# Mutating an antibody Fv against dihydroneopterin aldolase

The target is dihydroneopterin aldolase from Haemophilus influenzae.

Target sequence: MDRVFIEELTVFAQIGVYDWEQQIKQKLVFDLEMAWDCKQAAETDDVVYCLNYAEVSQAIIDYVESKPFLLIERVAYEVADLLESRYQLQGLKIKLSKPKAVAQARNVGVLIVRGCLK

Starting Fv, numbered sequentially along each chain: VH: EVQLVQSGAEVKKPGESLKISCKGSGYTFNKYFVGWVRQMPGKGLEWMGDIQIKSGLLTYSEKFKVQVTISADKSISTAYLQWSSLKASDTAMYYCARPGPAKNGAIINILAYWGQGTLVTVSS VL: DIVMTQTPLSLSVTPGQPASISCRSSQSLVDLLGVNSLHWYLQKPGQSPQLLIYKASYRDSGVPDRFSGSGSGTDFTLKISRVEAEDVGVYYCSQDMHLKNTFGQGTKVEIK

Predicted structure:
Amino acid sequence: MDRVFIEELTVFAQIGVYDWEQQIKQKLVFDLEMAWDCKQAAETDDVVYCLNYAEVSQAIIDYVESKPFLLIERVAYEVADLLESRYQLQGLKIKLSKPKAVAQARNVGVLIVRGCLK
Amino acid sequence: EVQLVQSGAEVKKPGESLKISCKGSGYTFNKYFVGWVRQMPGKGLEWMGDIQIKSGLLTYSEKFKVQVTISADKSISTAYLQWSSLKASDTAMYYCARPGPAKNGAIINILAYWGQGTLVTVSS
Amino acid sequence: DIVMTQTPLSLSVTPGQPASISCRSSQSLVDLLGVNSLHWYLQKPGQSPQLLIYKASYRDSGVPDRFSGSGSGTDFTLKISRVEAEDVGVYYCSQDMHLKNTFGQGTKVEIK
């Protein structure tokens, strides 16, 4: 299955279980793979047949910045639901990272897999 | 076939509560969001907000955010629009609508399937 | 909120003649891929709205080719090359950027 991907999409969100975390914006980083048949776009050279990654990126930013969250698992699951419902994706992978969460670790995060990319 | 069937016309007095419904059929209900659109008598269309059925995410127009509640019951494939206290200015036709298929890559809030409308009349 | 302004608000057209409706947005609707989040709907008398044109220029399935959309950024136009009796109703532009919709005021099209 062809895939469209977005790497290192950066969002600043209210995220965390502590009251002090809810008073600041923290960096979250998305890496996405979305199952998408690229054949029609390739044959026509017409952008209307693309999975519009500009819109996808903006939708993720708008959604995540619209409200506070406690858990990155919740963010990842809700972003997956958003993208599946708005783009009718047959499958997707989302890696959501919170890079500064553990001082001794370069990165921590969750990896969510949906649909045909399982 | 995709259908959105709304509850029947309502005649209410100011101050009463009301919950109108939109039942989806012919598709997997929780795969799509459902939006609500108001049309006051003789006036244009106004988007009120939508609900992503699977996650429960709500997006409201700022105008309507404190005036109505949007909700859904996934078990019966039904979305709702609700007022706690109706005003005469709430007299309008209310449509539910759903996006079309995303095969063209960017169908965010493109409302391709519409219900038949629910007329709400609020008069003293 | 992005404000959508339509002109004219009303048209009377002789059957077979062209019609043109303008829609202007308070902010640009074009994205980095050149795609415009601008759509056109028709509401025929006594009916629910129906989608005509999406992404500024793409006709929805079953929409006659006498309907065409054009424009980019903030200025958009819907044209009907030859108005027929079935085209009577109110035309709305809309935008859907940032997970929110807004509609124009509507343009009523009538037959003379």
């Amino acid at each position: 299955m062809d895939r469209v991907f977005i790497e290192e999409l950066t969002v600043f969100a209210q995220i965390g279980v502590y009251d002090w975390e809810q008073q600041i914006k923290q960096k979250l980083v998305f890496d996405l793979e979305m199952a998408w048949d690229c054949k029609q776009a390739a044959e026509t050279d017409d952008v209307v047949y693309c999975l519009n990654y500009a819109e996808v990126s903006q939708a993720i930013i708008d959604y995540v910045e619209s409200k506070p969250f406690l858990l990155i698992e919740r963010v990842a699951y809700e972003v997956a639901d958003l993208l599946e419902s708005r783009y009718q994706l047959q499958g997707l992978k989302i890696k959501l990272s919170k890079p500064k969460a553990v001082a001794q670790a370069r990165n921590v995060g969750v990896l969510i897999v949906r649909g045909c990319l399982k | 076939e995709v259908q959105l069937v709304q509850s029947g016309a309502e005649v209410k007095k100011p101050g009463e509560s009301l919950k109108i419904s939109c039942k989806g059929s012919g598709y997997t209900f929780n795969k799509y969001f459902v939006g609500w659109v108001r049309q006051m008598p003789g006036k244009g269309l106004e988007w009120m907000g939508d609900i992503q059925i699977k996650s429960g995410l709500l997006t409201y127009s700022e105008k309507f955010k404190v005036q109505v509640t949007i909700s859904a019951d996934k078990s019966i494939s039904t979305a709702y629009l609700q007022w706690s206290s109706l005003k005469a200015s709430d007299t309008a036709m209310y449509y539910c609508a759903r996006p079309g298929p995303a095969k063209n890559g960017a169908i965010i809030n493109i409302l391709a399937y519409w219900g038949q409308g629910t007329l709400v009349t609020v008069s003293s | 909120d992005i404000v959508m302004t339509q002109t004219p608000l009303s048209l009377s057209v002789t059957p077979g003649q062209p019609a043109s409706i303008s829609c202007r947005s308070s902010q640009s609707l074009v994205d980095l891929l050149g795609v415009n989040s601008l759509h056109w709907y028709l509401q025929k008398p006594g009916q629910s709205p129906q989608l005509l044109i999406y992404k500024a220029s793409y006709r929805d399935s079953g929409v006659p080719d006498r309907f065409s959309g054009s424009g980019s950024g903030t200025d958009f136009t819907l044209k009907i090359s030859r108005v027929e009796a079935e085209d009577v109703g109110v035309y709305y532009c809309s935008q859907d950027m940032h997970l929110k919709n807004t509609f124009g005021q509507g343009t009523k099209v009538e037959i003379k």

All structures and binding outcomes here are computed predictions, and none has been checked by experiment.

## Step 1: Heavy 57 and light 33

Mutating heavy Leu57 to Val and light Leu33 to Val is computed to be probably unfavorable, so the starting design remains the parent. Heavy Val57 keeps target Tyr63 and adds Glu78. Light Val33 still meets target Val47, Tyr53 and Ala54 but loses Asn52, and light Tyr58 loses its hydrogen bond to target Asp46. Valine may be too short for the light-chain patch.

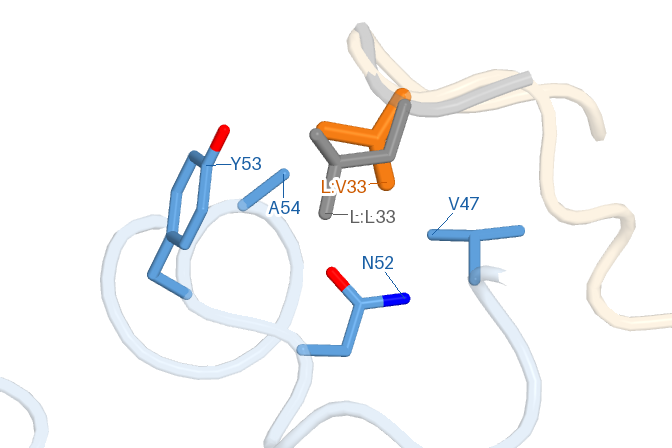
Light Leu33 to Val beside target Val47, Asn52, Tyr53 and Ala54, with the old side chain gray, the new one orange and target residues blue. Dashes in these pictures mark polar contacts in a single prediction; only those that persist from model to model count as bonds in the text.

## Step 2: Heavy 52 and 102

Heavy Gln52 to Glu with heavy Ala102 to Gln is predicted to be neutral, and neither is kept. Heavy Glu52 trades target Leu82 for Ser85 and a salt bridge to Arg86, while heavy Gln102 stays against target Gln88. Heavy Phe33 and light Leu99 both lose that arginine, which may offset the new charge pair.

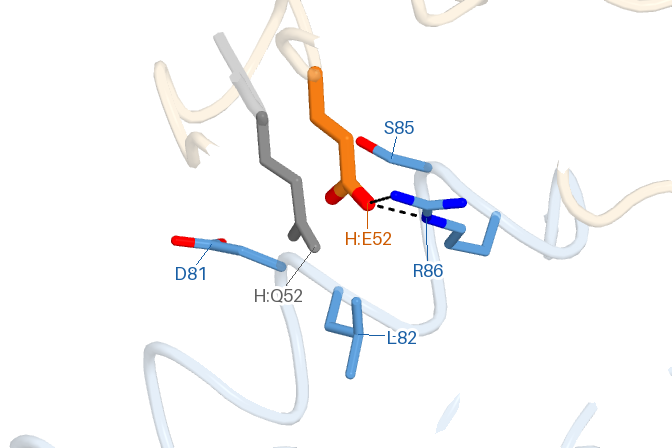
Heavy Gln52 to Glu near target Leu82, Ser85 and Arg86.

## Step 3: Heavy 52, 105 and 108, light 60

Heavy Gln52 to Glu, Gly105 to Ile and Ile108 to Pro, plus light Asp60 to Tyr, leave predicted binding about the same. Heavy Glu52 again pairs with target Arg86, heavy Ile105 reaches target Tyr49, and heavy Pro108 preserves the isoleucine's contacts. Light 60 stays outside the interface. The parent is retained.

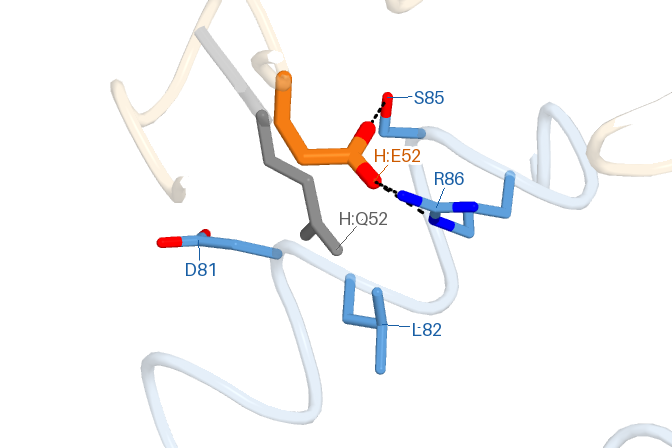
Heavy Gln52 to Glu with target Asp81, Leu82, Ser85 and Arg86.

## Step 4: Heavy 52 and light 97

Heavy Gln52 to Ile with light Met97 to Arg is favored by the calculation, and both enter the parent. Heavy Ile52 keeps target Leu82 and adds Ser85, plausibly giving the leucine a better nonpolar partner. The heavy Gly100 backbone also gains a hydrogen bond to target Gln88. Light Arg97 makes no lasting target contact but could act indirectly, so neither mutation gets sole credit.

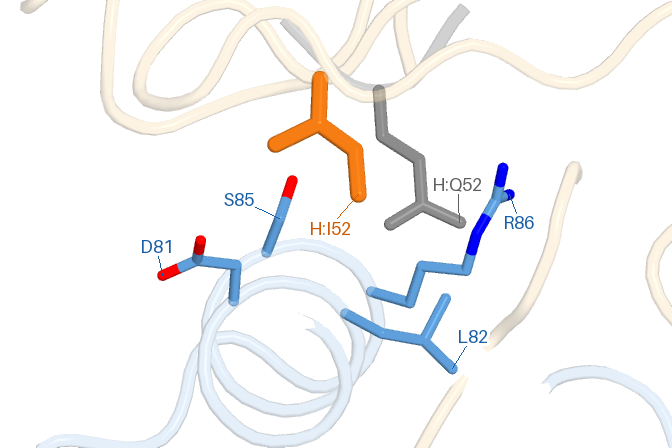
Heavy Gln52 to Ile near target Leu82, Ser85 and Arg86.

## Step 5: Heavy 105 and light 31

With heavy Gly105 to Met and light Asp31 to Tyr, predicted binding is weaker, and both are dropped. Heavy Met105 reaches target Val48. Light Tyr31 removes a like-charge pairing with target Glu55 but gives up the hydrogen bond to target Asn52 and contact with Ala54. Heavy-chain backbone bonds to target Gln88 also disappear, and these losses may outweigh the charge relief.

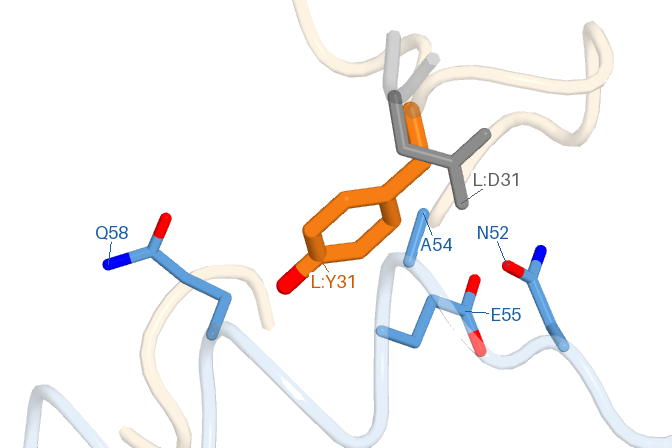
Light Asp31 to Tyr beside target Asn52, Ala54 and Glu55.

## Step 6: Heavy 32 and 107, light 55 and 99

Heavy Tyr32 to His and Ile107 to Asp, with light Lys55 to His and Leu99 to Tyr, are predicted to be deleterious together. Heavy His32 largely releases target Gln88, heavy Asp107 finds no target partner, and light His55 exchanges the salt bridge to target Glu55 for contact with Val48. A hydrogen bond from light Tyr99 to target Tyr87 apparently cannot compensate. The parent stands.

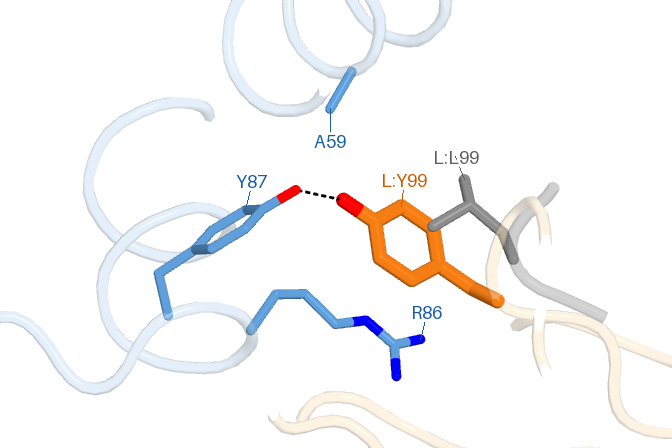
Light Leu99 to Tyr near target Ala59, Arg86 and Tyr87, with the old binder overlaid on the new pose.

## Step 7: Heavy 105 and 108

Heavy Gly105 to Ile and Ile108 to Pro are computed to be neutral as a pair and are not adopted. Heavy Ile105 rests against target Val48 and Tyr49, while heavy Pro108 shifts from target Arg86 and Tyr87 to Glu55. The loop seems to exchange contacts for others of similar value.

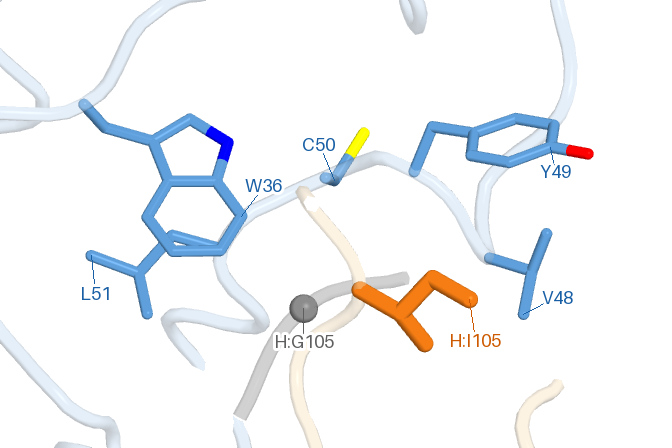
Heavy Gly105 to Ile near target Trp36, Val48 and Tyr49.

## Step 8: Heavy 102 and 106

Heavy Ala102 to Gln and Ala106 to Pro make little predicted difference, leaving the parent unchanged. Heavy Gln102 keeps its backbone bond to target Gln88 and reaches Trp36, and heavy Pro106 meets target Val48. Light Leu99 loses target Tyr63, possibly cancelling those gains.

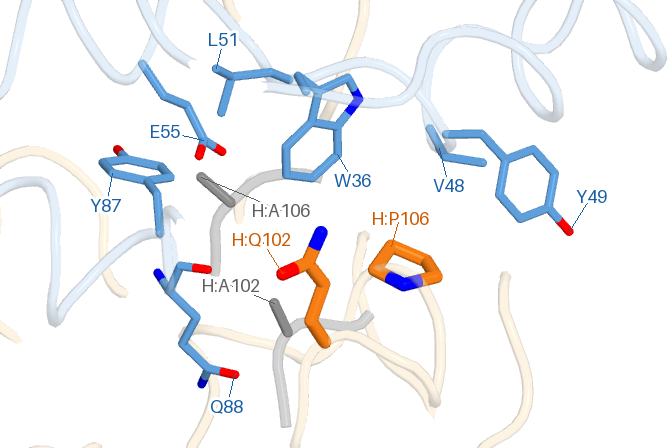
Heavy Ala102 to Gln and Ala106 to Pro with target Trp36, Val48 and Gln88.

## Step 9: Heavy 52 and 102

Changing heavy Ile52 to Glu and Ala102 to Gln is predicted to be neutral, so the parent stays. Heavy Glu52 gives up target Leu82 for a hydrogen bond to Ser85 and a salt bridge to Arg86, while heavy Gln102 disengages. Polar bonding appears to be a workable alternative to nonpolar contact at heavy 52.

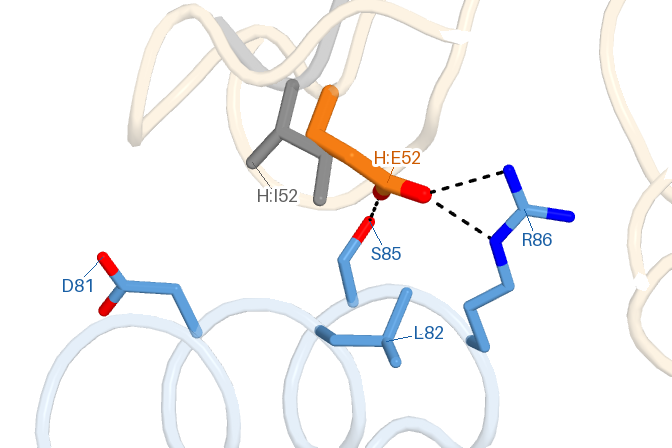
Heavy Ile52 to Glu near target Leu82, Ser85 and Arg86.

## Step 10: Heavy 104 and light 99

Heavy Asn104 to Leu with light Leu99 to Ile is disfavored by the calculation and discarded. Heavy Leu104 only grazes target Val48, which the asparagine lies against. Light Ile99 keeps target Tyr63 and gains Asp62 but loses Ala59 and Leu82, suggesting that branching nearer the backbone fits this nonpolar surface less well.

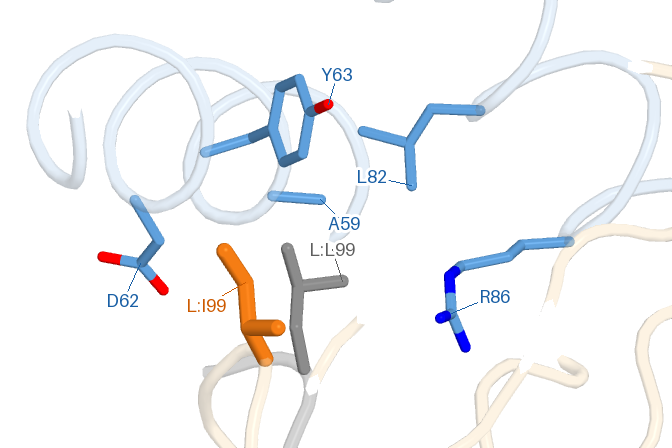
Light Leu99 to Ile among target Ala59, Asp62, Tyr63 and Leu82.

## Step 11: Heavy 33, 57 and 108, light 58

Heavy Phe33 to Trp, Leu57 to Tyr and Ile108 to Met, plus light Tyr58 to Lys, weaken predicted binding, and none is kept. Heavy Trp33 and Tyr57 gain hydrogen bonds, and light Lys58 pairs with target Asp46. However, heavy Met108 trades target Arg86 for Trp36, and heavy Ile52 and light Leu99 both lose target Leu82. The larger aromatics may displace useful nonpolar contacts.

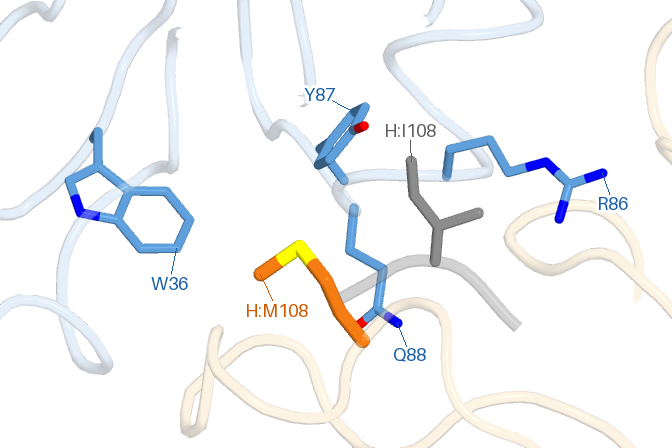
Heavy Ile108 to Met near target Trp36, Arg86 and Tyr87, with the old binder overlaid on the new pose.

## Step 12: Heavy 30 and 106

Heavy Asn30 to Thr with heavy Ala106 to Pro is predicted to be beneficial, giving a new parent. Heavy Pro106 settles against target Tyr49, whereas alanine only skims the surface, and heavy Ile108 adds target Gln88. Proline may steady the loop. It is also part of the neutral pair in step 8, however, so heavy Thr30 could matter despite lacking direct contact.

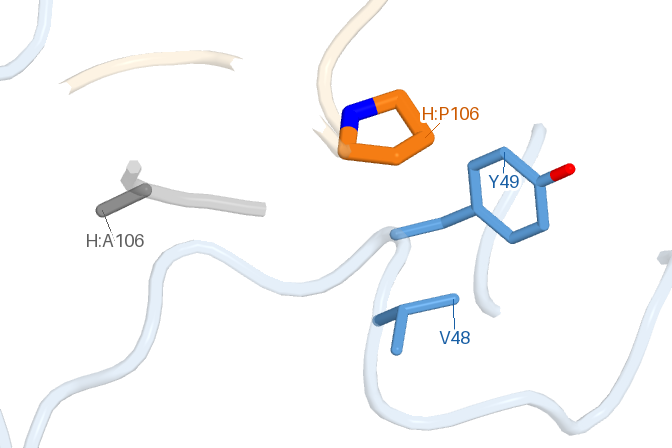
Heavy Ala106 to Pro beside target Val48 and Tyr49, with the old binder overlaid on the new pose.

## Step 13: Heavy 103 and 105

After heavy Lys103 to Pro and Gly105 to Lys, predicted binding is essentially unchanged, and neither carries forward. Both positions start clear of the target. Heavy Pro103 now meets target Gln88 and Gln90, and heavy Lys105 brushes target Trp36. Losing the backbone bond between heavy Ala102 and target Gln88 may balance the gains.

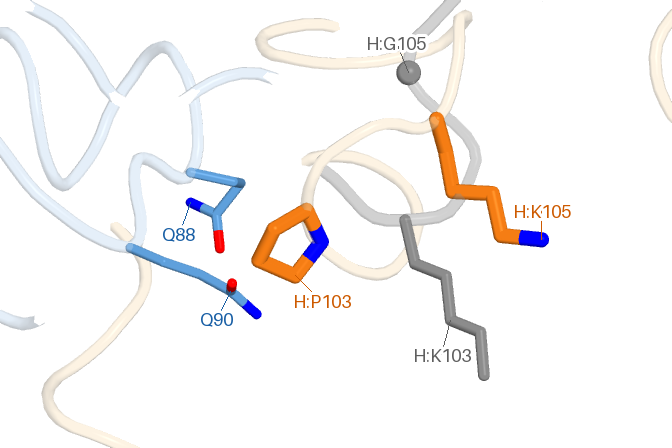
Heavy Lys103 to Pro and Gly105 to Lys with target Gln88 and Gln90, the old binder overlaid on the new pose.

## Step 14: Heavy 105 and light 33

Heavy Gly105 to Lys with light Leu33 to Ile is computed to be unfavorable, so the parent holds. Light Ile33 touches the same residues as leucine, and heavy Lys105 scarcely reaches target Tyr49. These contacts explain little, though heavy Ala102 and Ile108 both lose interactions with target Gln88.

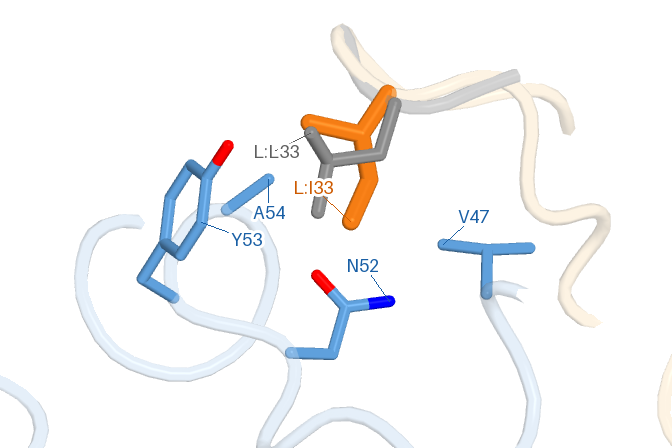
Light Leu33 to Ile beside target Val47, Asn52, Tyr53 and Ala54.

## Step 15: Heavy 109 and light 33

Heavy Asn109 to Gly with light Leu33 to Ile is predicted to be deleterious and is set aside. Light Ile33 again keeps its neighbors. Glycine removes the hydrogen bond to target Arg86, which also loses its contact with heavy Phe33 and its salt bridge to heavy Asp50. The asparagine may position the arginine for those other partners.

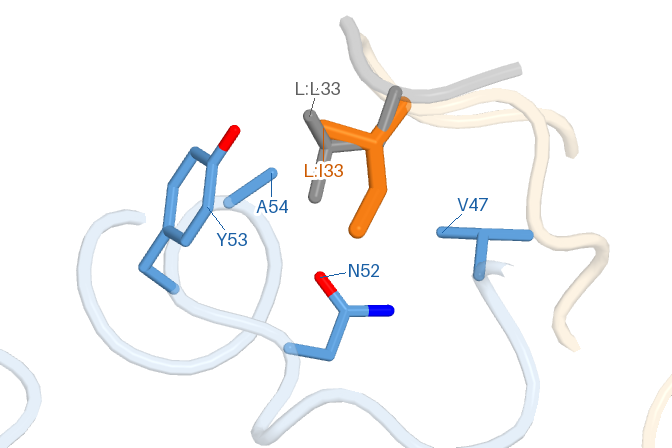
Light Leu33 to Ile with target Val47, Asn52, Tyr53 and Ala54.

## Step 16: Heavy 100 and 109

With heavy Gly100 to Tyr and Asn109 to Glu, predicted binding is far weaker, and both are rejected. Heavy Glu109 hydrogen-bonds to target Tyr87 instead of Arg86, forming no salt bridge despite its charge. Heavy Tyr100 makes a backbone bond to target Gln88, but heavy Ile108 loses target Trp36, Tyr87 and Gln88, suggesting a disturbed loop.

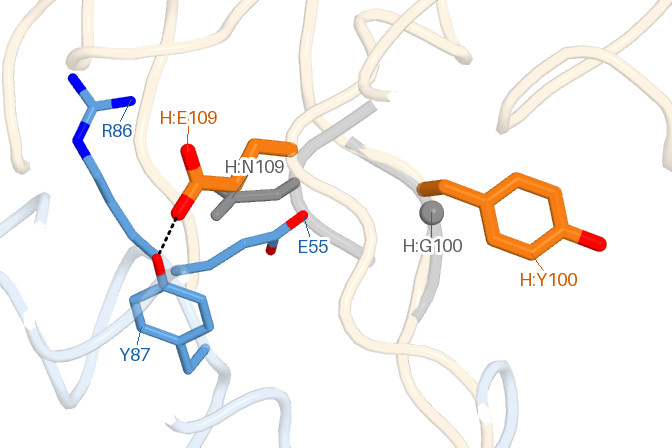
Heavy Asn109 to Glu and Gly100 to Tyr near target Glu55, Arg86 and Tyr87.

## Step 17: Heavy 54, 58 and 106, light 35

The combination of heavy Lys54 to His, Leu58 to Ile and Pro106 to Leu with light Val35 to Leu is strongly disfavored by the calculation. Heavy His54 loses a marginal contact with target Glu84, heavy Ile58 stays off the target, and light Leu35 keeps target Val47. Heavy Leu106 moves from target Tyr49 to Val48. These modest changes hardly explain the drop, though losing proline's rigidity might. The parent is kept.

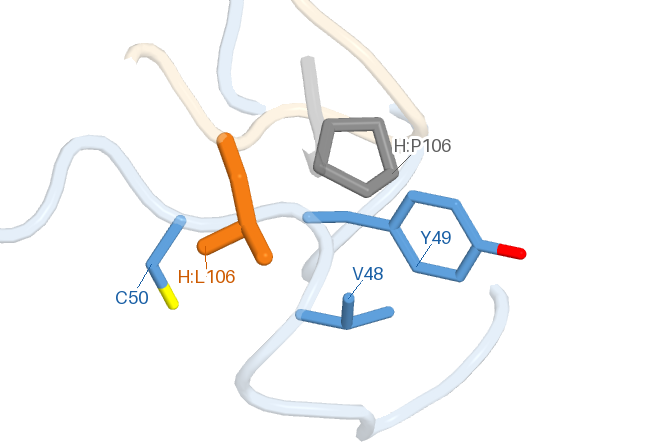
Heavy Pro106 to Leu beside target Val48, Tyr49 and Cys50.

## Step 18: Heavy 31 and 106

Heavy Lys31 to Ala with heavy Pro106 to Trp is computed to be highly unfavorable and is dropped. Heavy 31 remains peripheral. Heavy Trp106 leaves target Tyr49 for Val47, Val48, Asn52 and a hydrogen bond to the Cys50 backbone. Heavy Ile52, Leu57 and Ile108 all shed contacts, so accommodating the large ring may shift the binder.

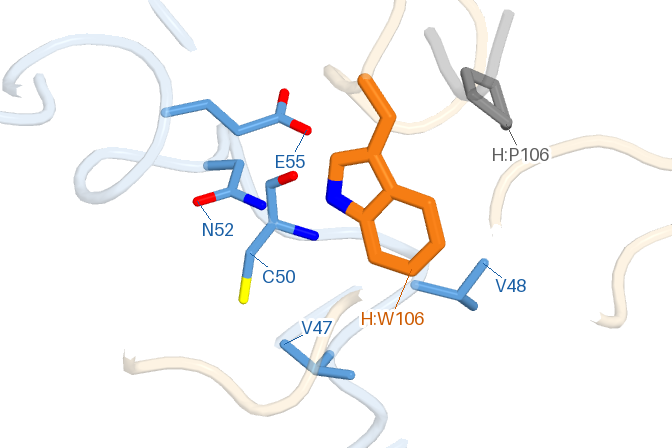
Heavy Pro106 to Trp near target Val47, Val48, Cys50 and Asn52, with the old binder overlaid on the new pose.

## Step 19: Heavy 55, 103 and 108, light 96

With heavy Ser55 to Gly, Lys103 to Pro and Ile108 to Pro, plus light Asp96 to Asn, predicted binding is slightly stronger, and all are kept. Heavy Gly55 mostly releases target Asp81, heavy Pro108 retains only target Tyr87, and heavy Pro103 and light Asn96 make no consistent contact. Heavy Leu57 gains target Leu82. That contact or a stiffer loop may explain the small gain.

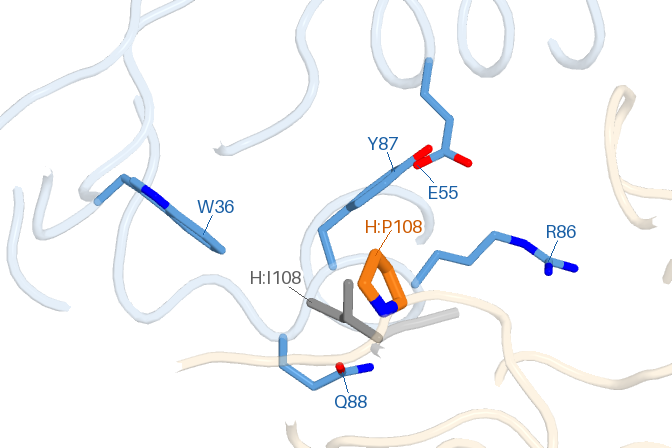
Heavy Ile108 to Pro near target Trp36, Tyr87 and Gln88.

## What the predictions favor

The best design combines the mutations from steps 4, 12 and 19. Its predicted binding is far stronger than the starting design's, and its interface is modelled with confidence.

Final sequence: VH: EVQLVQSGAEVKKPGESLKISCKGSGYTFTKYFVGWVRQMPGKGLEWMGDIIIKGGLLTYSEKFKVQVTISADKSISTAYLQWSSLKASDTAMYYCARPGPAPNGPIPNILAYWGQGTLVTVSS VL: DIVMTQTPLSLSVTPGQPASISCRSSQSLVDLLGVNSLHWYLQKPGQSPQLLIYKASYRDSGVPDRFSGSGSGTDFTLKISRVEAEDVGVYYCSQNRHLKNTFGQGTKVEIK

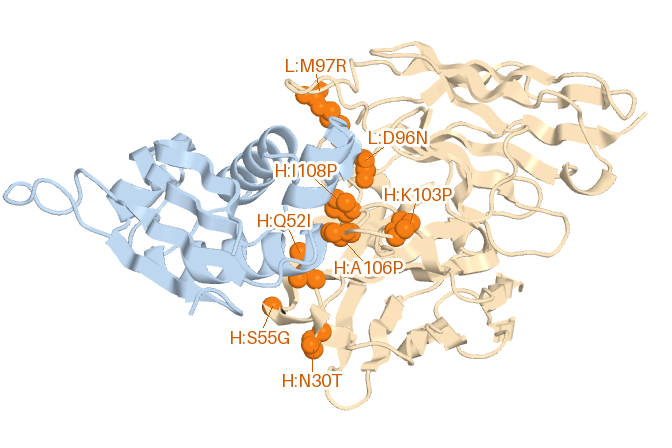
The final complex, with the target pale blue, the binder pale orange and side chains that differ from the start as orange spheres.

The predictions favor surrounding target Arg86 with an acid at heavy Asp50, an aromatic ring at heavy Phe33 and a neutral hydrogen-bonding partner at heavy Asn109. Medium aliphatic side chains at heavy Ile52, heavy Leu57 and light Leu99 cover the helical surface around target Tyr63 and Leu82, although glutamate is tolerated at heavy 52. Heavy Tyr32 and Pro108 meet target Gln88 and Tyr87, respectively, while light Leu33 and Val35 cover target Val47.

Polar partners complete the modelled interface. Heavy Lys54 and light Lys55 pair with target Glu84 and Glu55, and light Asp31, Tyr58 and His98 hydrogen-bond to target Asn52, Asp46 and Asp62, in that order.

Because the mutations come in groups, single-position lessons remain inferences. The calculation disfavors designs that replace heavy Asn109, swap heavy Pro106 for a bulky residue, put valine or isoleucine at light 33, or put isoleucine or tyrosine at light 99. Overall, it favors keeping proline in the heavy CDR3 loop and preserving the contacts around target Arg86 over adding bulk to reach new ones.